# A helical minibinder against ATP synthase subunit delta

The starting design is a 68-residue minibinder with two helices, set against ATP synthase subunit delta from Dadabacteria bacterium.

Target: MATVATLRDLVSALVDSAADERELSRVRTDMENFFERFCGSGELRDVLLSTVFSMEEKKAVVGDFLEAASFLDITRRFILLVLEMEKVPALLGSREAVLARLDEAVGKVTAEVTSARDLSPGDVDRLSAALRAATGKTVEVSLKVDPSMIGGIKAQVGDKVYDNSVRTQLERIRGVLSPS

Starting binder: SHLNLDGYSPEERREIERRRLAMLFYAGRILLHSVELDNLRAAGAPQEAIARTARQVEEARRRSRAAA

Computed backbone of the complex, before any changes:
Amino acid sequence: MATVATLRDLVSALVDSAADERELSRVRTDMENFFERFCGSGELRDVLLSTVFSMEEKKAVVGDFLEAASFLDITRRFILLVLEMEKVPALLGSREAVLARLDEAVGKVTAEVTSARDLSPGDVDRLSAALRAATGKTVEVSLKVDPSMIGGIKAQVGDKVYDNSVRTQLERIRGVLSPS
Amino acid sequence: SHLNLDGYSPEERREIERRRLAMLFYAGRILLHSVELDNLRAAGAPQEAIARTARQVEEARRRSRAAA
Repeated sequence: MATVATLRDLVSALVDSAADERELSRVRTDMENFFERFCGSGELRDVLLSTVFSMEEKKAVVGDFLEAASFLDITRRFILLVLEMEKVPALLGSREAVLARLDEAVGKVTAEVTSARDLSPGDVDRLSAALRAATGKTVEVSLKVDPSMIGGIKAQVGDKVYDNSVRTQLERIRGVLSPS
Repeated sequence: SHLNLDGYSPEERREIERRRLAMLFYAGRILLHSVELDNLRAAGAPQEAIARTARQVEEARRRSRAAA
């Protein structure tokens, strides 16, 4: 038979429920807000942890807050499920671990870019946008100019190298600068 | 059952329930005023409005503690 889901399993499901990096970043912000309120106030923490309140009373207080604070639907459902499964003590005790897991999942990558010629700030912005489209992640560009480089531009994100169309990349940059 | 009241007089049971409900009420006030405070700060509201709402948060916290 199926085993009882752990808090770790529930957090993994939350991460998997986010449609993209933008939504996942919003989940991370929502969870930070939740921890700020319920770890930062003994009064609020006590309401959640005390046995003198029914599950329905706890869900009402928390649910009203989550709506008032405009939490994403997936984040609201996650928090209410944690309450229903009586895992609130584990959640509040795992603030750092949960936020670290969400930070890891949101991901921010650095692209090491080598160019034969200097790039304008506008060129860098367009390159960053193109790399974001290709990788699905927020890309920070670290530029190095190497005049001995043949072919103009090379970008590396992790182990993957993006130099398979040097002429195409140059034409995109030149095209952006021309139409204005 | 989330609360066992066996062994308490009717008067004691009423006092326990009053304190429970007060704690819930003021927890709701803490949360709602905290959201209002966040919204005021994000909107760049005048310092007086921010300070007033911050005092409402602290008063709700104080009342919640007093009920416990």

All structures and binding effects here are computed, with none measured.

Binder helix 1 makes most contacts, running from the target's V52–F53 loop across a hydrophobic patch around L44 and F65 to R37. Helix 2 meets target E43. Each candidate applies swaps to the parent, the best design so far. Swapped residues always belong to the binder.

## 1. L31K, L32S

L31 packs against target R37, F38, L44 and F65, while L32 grazes A68. With both swaps, the binder is predicted to grip far more loosely than the parent. No reliable pose emerges, plausibly because burying lysine's charge in a hydrophobic patch is costly.

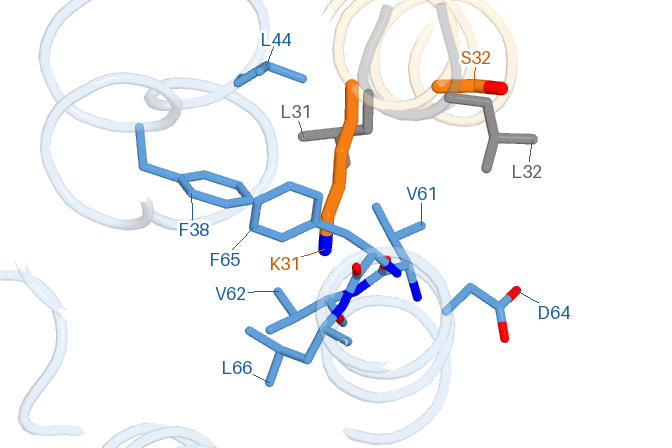
L31K and L32S overlaid on the parent's pose near target F38, L44 and F65, with old side chains gray, new ones orange and target residues blue. Each close-up shows one of several predicted models, with close polar atoms joined by dashes; the discussion ignores those that don't recur across predictions.

## 2. I30T, L32Y, V35A

I30 rests on target E43 and L44, L32 grazes A68, and V35 meets F65 and A69. This is likely a poorer binder than the parent. Y32 and A35 pack on target A68, but T30 loses L44 and binder L31 loses F38. Thinner hydrophobic packing may be responsible.

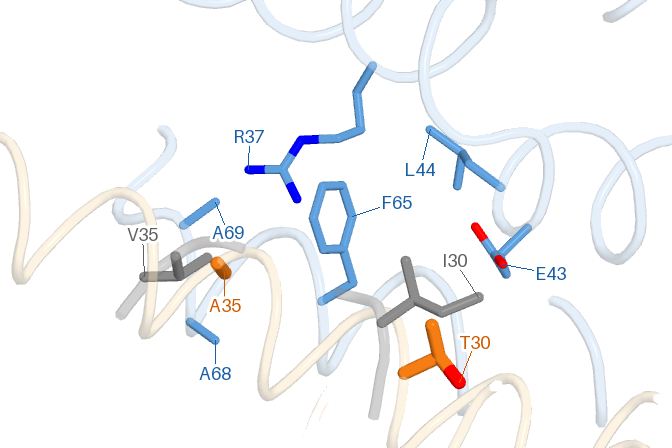
V35A and I30T beside target E43, L44, F65 and A69.

## 3. G28R, Q56K

Neither G28, in helix 1, nor Q56, in helix 2, touches the target consistently. The prediction is a better binder. R28 packs on target V61 and forms a salt bridge with D64. K56 makes no lasting contact, so R28 is the likelier contributor, though neither is tested alone. This candidate becomes the parent.

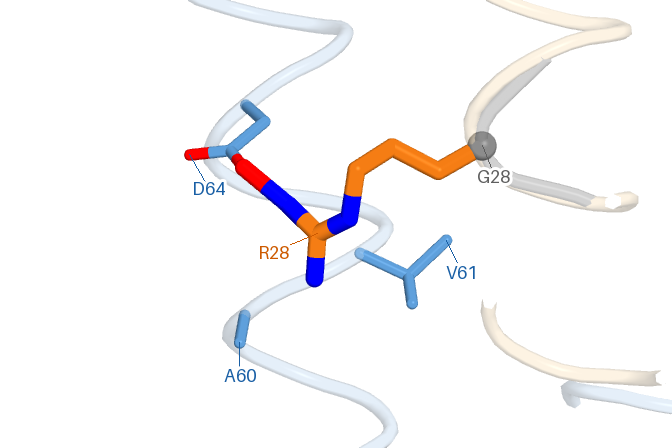
G28R with target A60, V61 and D64.

## 4. R20K, I30V, L32R

R20 hydrogen-bonds to the backbone of target V52, packs on V52 and F53, and pairs with E57. I30 contacts E43 and L44; L32 brushes D64 and A68. Once swapped, the binder is expected to hold much more weakly. K20 keeps the salt bridge but loses the hydrogen bond, V30 loses E43, and R32 finds no partner. Positive charge alone may not replace arginine's branched hydrogen-bonding tip.

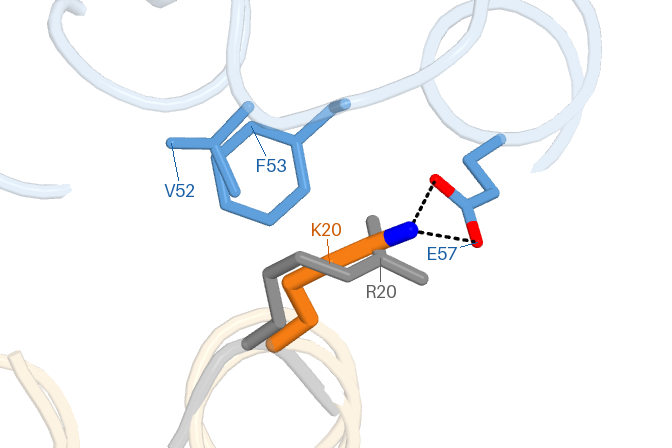
R20K with target V52, F53 and E57.

## 5. R20T, R65Y

R20 ties target V52 to E57, and R65 in helix 2 pairs with target E43. The result is likely a far poorer binder. T20 retains only F53 packing and Y65 loses steady contact. Removing both salt bridges and a hydrogen bond probably explains it.

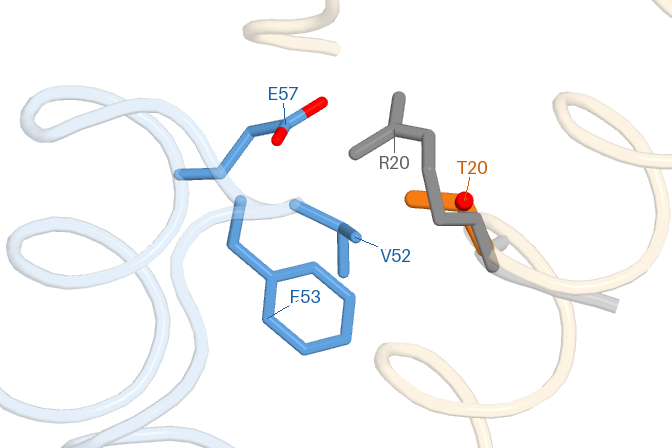
R20T with target V52, F53 and E57.

## 6. R20N, V35F

R20 engages target V52, F53 and E57, while V35 sits against F65, A68 and A69. The modelled outcome is much worse binding, with no dependable pose. Asparagine may be too short to replace arginine, and phenylalanine too large for valine's place.

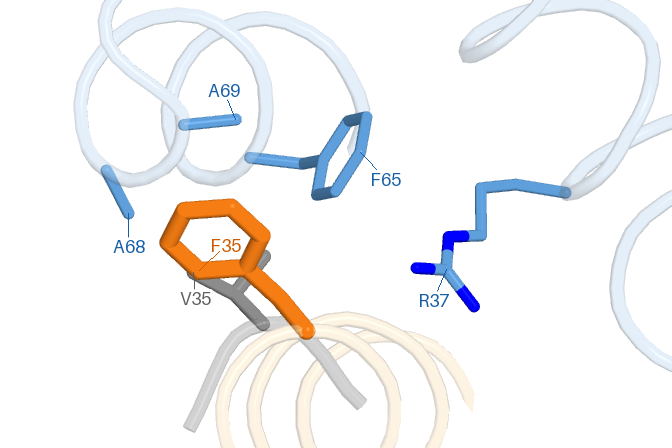
V35F with target F65, A68 and A69.

## 7. L3W, R20H, L31W

L3, in the N-terminal loop, and R20 both touch target V52; L31 fills the hydrophobic patch. These swaps are predicted to loosen the grip greatly. The pose is uncertain, so contacts cannot say which matters most.

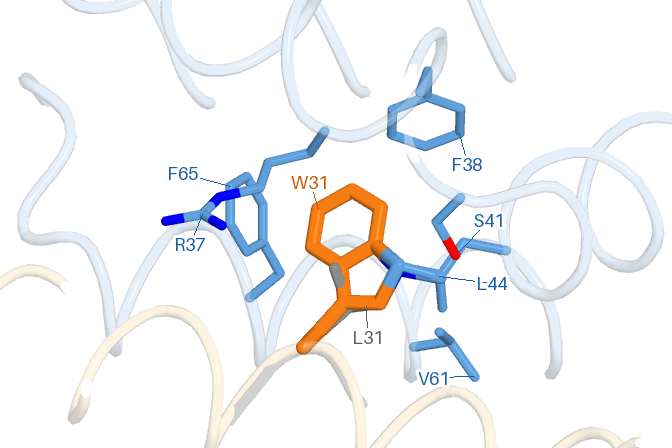
L31W with target F38, L44, V61 and F65.

## 8. L24Y, S34W

L24 lies on target F53 and E57, and S34 on R37. This is likely a much poorer binder. Y24 adds target V61 and W34 adds S41 and L44, while binder L31 loses R37. The added contacts do not explain the drop, though large rings may disturb the fit.

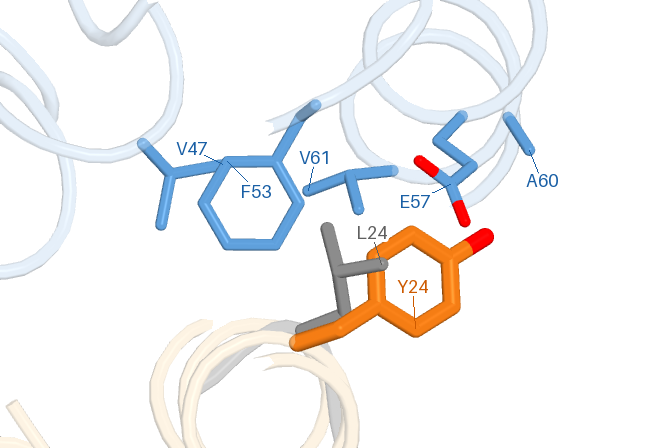
L24Y with target F53, E57 and V61.

## 9. H2S, R28F, V35L

H2 skims target T51, R28 contacts V61 and D64, and V35 contacts F65, A68 and A69. Computed binding is far worse, and no trustworthy pose appears. Phenylalanine cannot pair with D64, and leucine may crowd position 35.

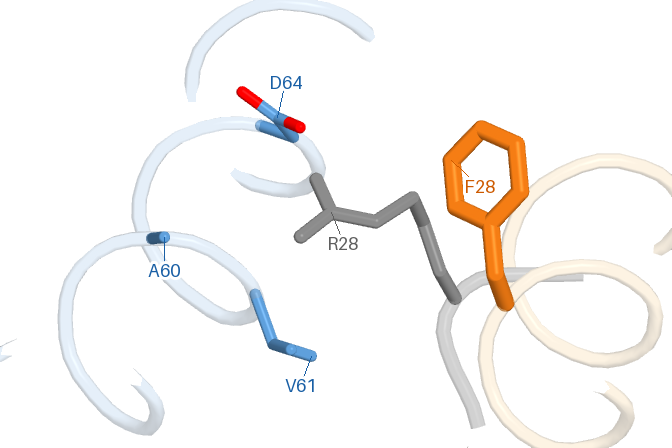
R28F overlaid on the parent's pose near target V61 and D64.

## 10. S1K, R61P

S1 brushes target T51 and F53; R61 pairs with target E43. With these swaps, the expected grip is much looser. K1 remains peripheral. P61 still touches E43 without a salt bridge, and binder S64 and R65 lose their packing there. Proline probably distorts helix 2.

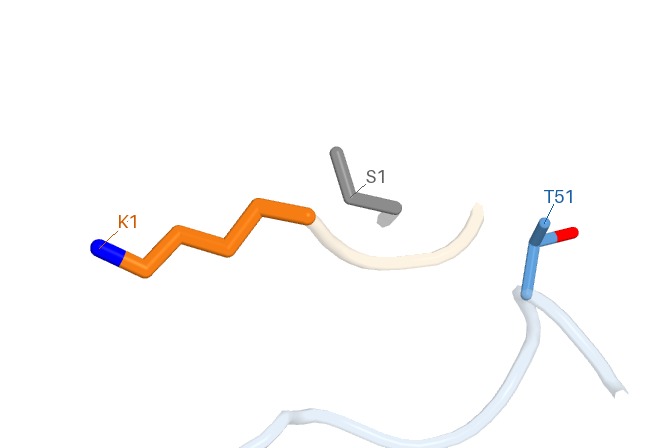
S1K beside target T51.

## 11. L24R, L31Y, D38L

L24 packs on target F53 and E57, L31 occupies the hydrophobic patch, and D38 pairs with target R37. The candidate is likely far poorer than the parent, and has no reliable pose. Polar groups replacing two leucines, plus the loss of a charge pair, could all contribute.

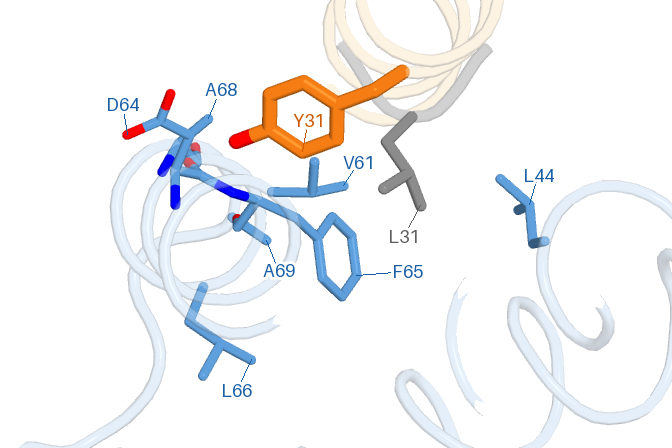
L31Y overlaid on the parent's pose near target L44, V61 and F65.

## 12. I30M, S34G, S64F

I30 contacts target E43 and L44, S34 contacts R37, and S64 contacts E43. The prediction is better binding. M30 keeps both partners, G34 only grazes R37, and F64 reaches target V47 as well as E43. Extra hydrophobic coverage is a plausible reason, but no swap is isolated. All three carry into the new parent.

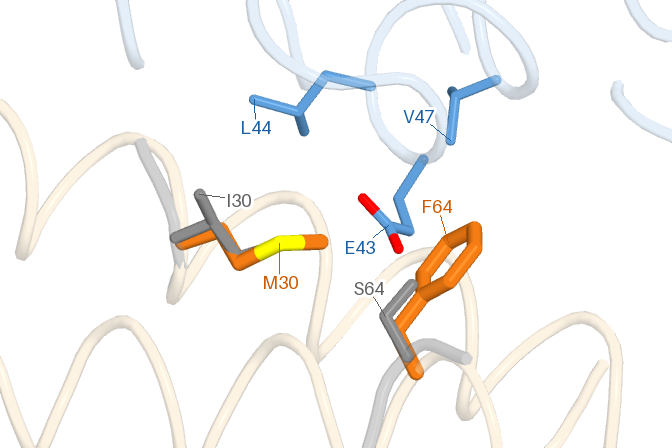
I30M and S64F with target E43, L44 and V47.

## 13. M23V, R61L

M23 rests on target F53. R61 pairs with target E43 and, in this parent, hydrogen-bonds to S41. The swapped binder is predicted to grip about as tightly as the parent. V23 keeps F53, and L61 packs on E43 without either polar bond, suggesting those bonds are dispensable here. The parent stays.

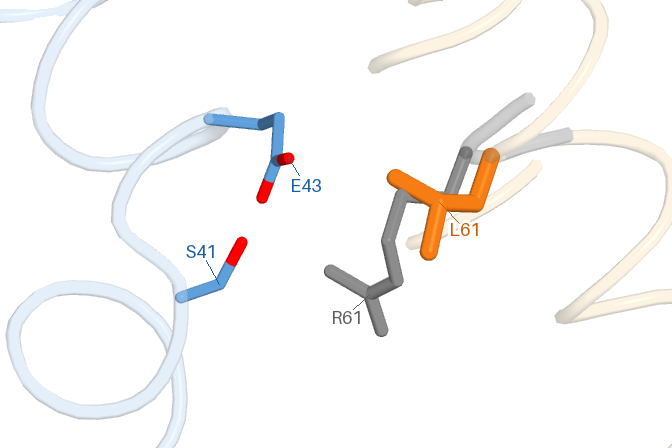
R61L with target S41 and E43.

## 14. L3S, R20F, A27M

L3 skims target T51, R20 bonds to V52 and E57, and A27 brushes L44 and V47. This is likely a much poorer binder. S3 grazes target V52, and F20 packs on V52 and F53 without polar bonds. M27 reaches L44, V47 and V61, while binder M30 loses its contacts. The new packing apparently cannot offset these losses.

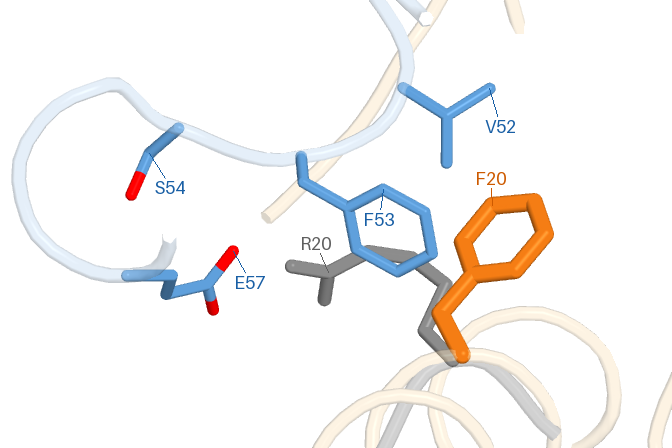
R20F with target V52, F53 and E57.

## 15. H2K, L31W, F64N

H2 grazes target T51, L31 sits in the hydrophobic patch, and F64 covers E43 and V47. Modelled binding is far worse. K2 has no steady partner, and N64 loses V47 and only brushes E43. W31 trades R37 for V47, V61 and V62. An oversized ring or the lost F64 packing could be responsible.

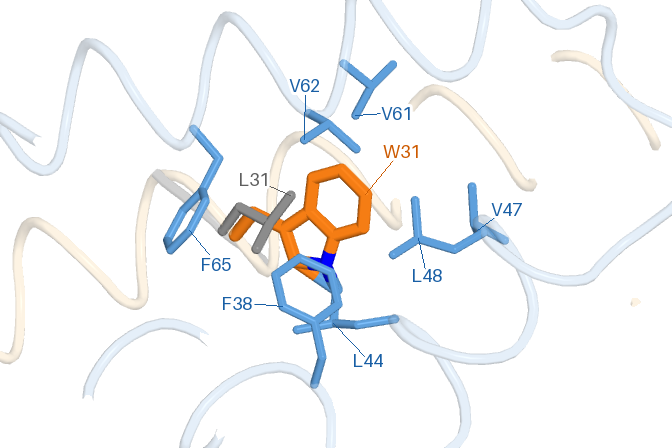
L31W with target F38, L44, V47, V61, V62 and F65.

## 16. L24V, R61D

L24 touches target F53, E57 and V61; R61 bonds to S41 and E43. After both swaps, the predicted hold is much weaker. V24 loses target V61, and D61 places a negative charge beside E43. Since leucine is tolerated at 61, repulsion is a likelier cause than the missing salt bridge, though V24 may contribute.

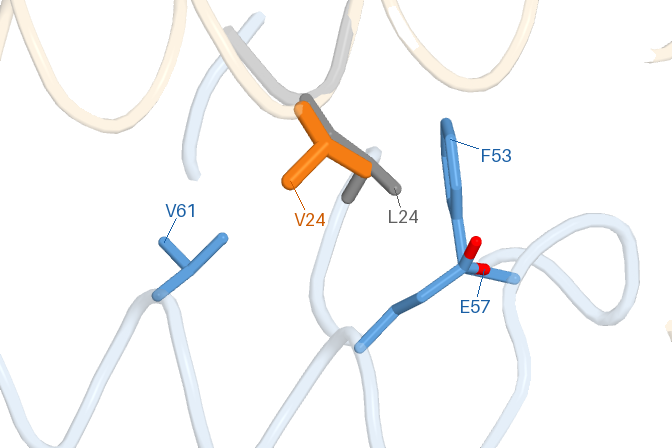
L24V with target F53, E57 and V61.

## 17. L3F, R28A, V35I

L3 brushes target T51, R28 pairs with D64, and V35 meets F65, A68 and A69. The result is likely a far poorer binder. F3 gains a backbone hydrogen bond with target T51 and packs on V52, and I35 keeps valine's partners. A28 loses contact, making the missing salt bridge the main suspect.

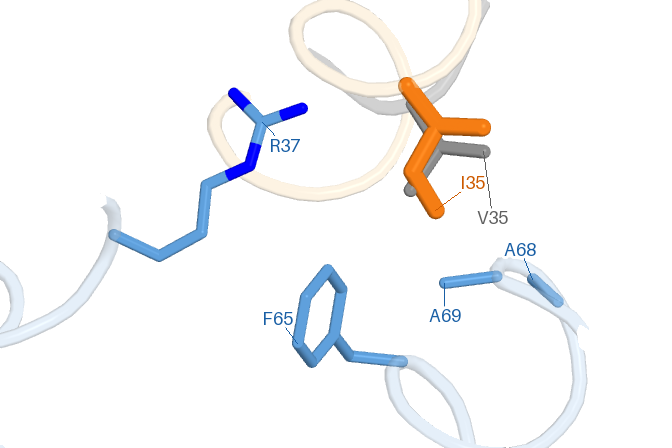
V35I with target F65, A68 and A69.

## 18. L31Q, F64Y, R65H

L31 fills the hydrophobic patch, F64 covers target E43 and V47, and R65 pairs with E43. The prediction is much worse binding, without a credible pose. Glutamine's polar amide probably suits the patch badly, and histidine is a weak substitute for arginine's charge.

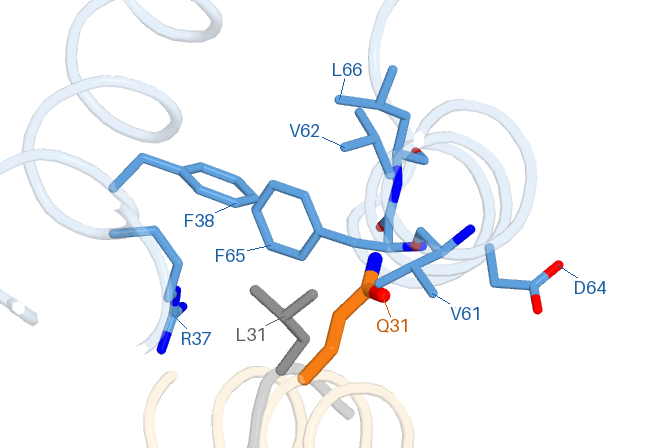
L31Q overlaid on the parent's pose near target F38, V61 and F65.

## The resulting design

Candidate 12 is the best overall, carrying G28R, I30M, S34G, Q56K and S64F. It is predicted to bind far better than the start, with a confidently modelled interface.

Final binder: SHLNLDGYSPEERREIERRRLAMLFYARRMLLHGVELDNLRAAGAPQEAIARTARKVEEARRRFRAAA

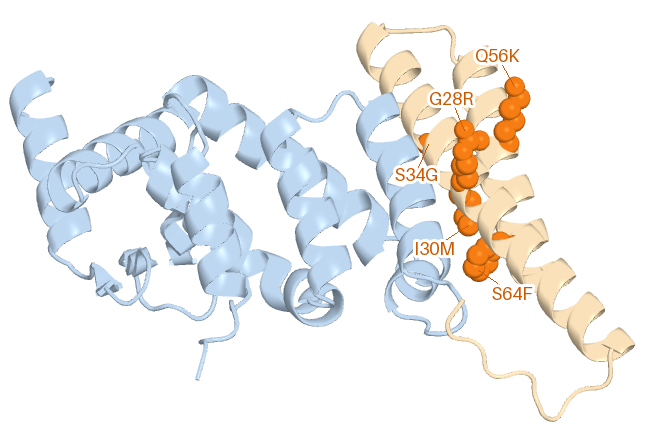
The final complex, with the target pale blue, the binder pale orange and side chains that differ from the start as orange spheres.

## What this target wants

The predictions favor a hydrophobic helix face flanked by complementary charges, although grouped swaps make each preference an inference. Binder L31 suits the patch at target F38, L44 and F65, supported by L24 on F53, M30 on L44 and V35 on F65. In helix 2, F64 extends coverage to target V47.

Arginine is favored at binder position 20, for target V52's backbone and E57, and at 28, for target D64. The best design also keeps binder D38 opposite target R37, and binder R65 opposite E43. Positions 23 and 61 appear to accept valine and leucine, respectively.

The predictions argue against replacing R20 or R28, polar or bulky aromatic side chains at 31, large rings at 24, 34 or 35, and proline or negative charge at 61. Extra contacts alone do not ensure better predicted binding.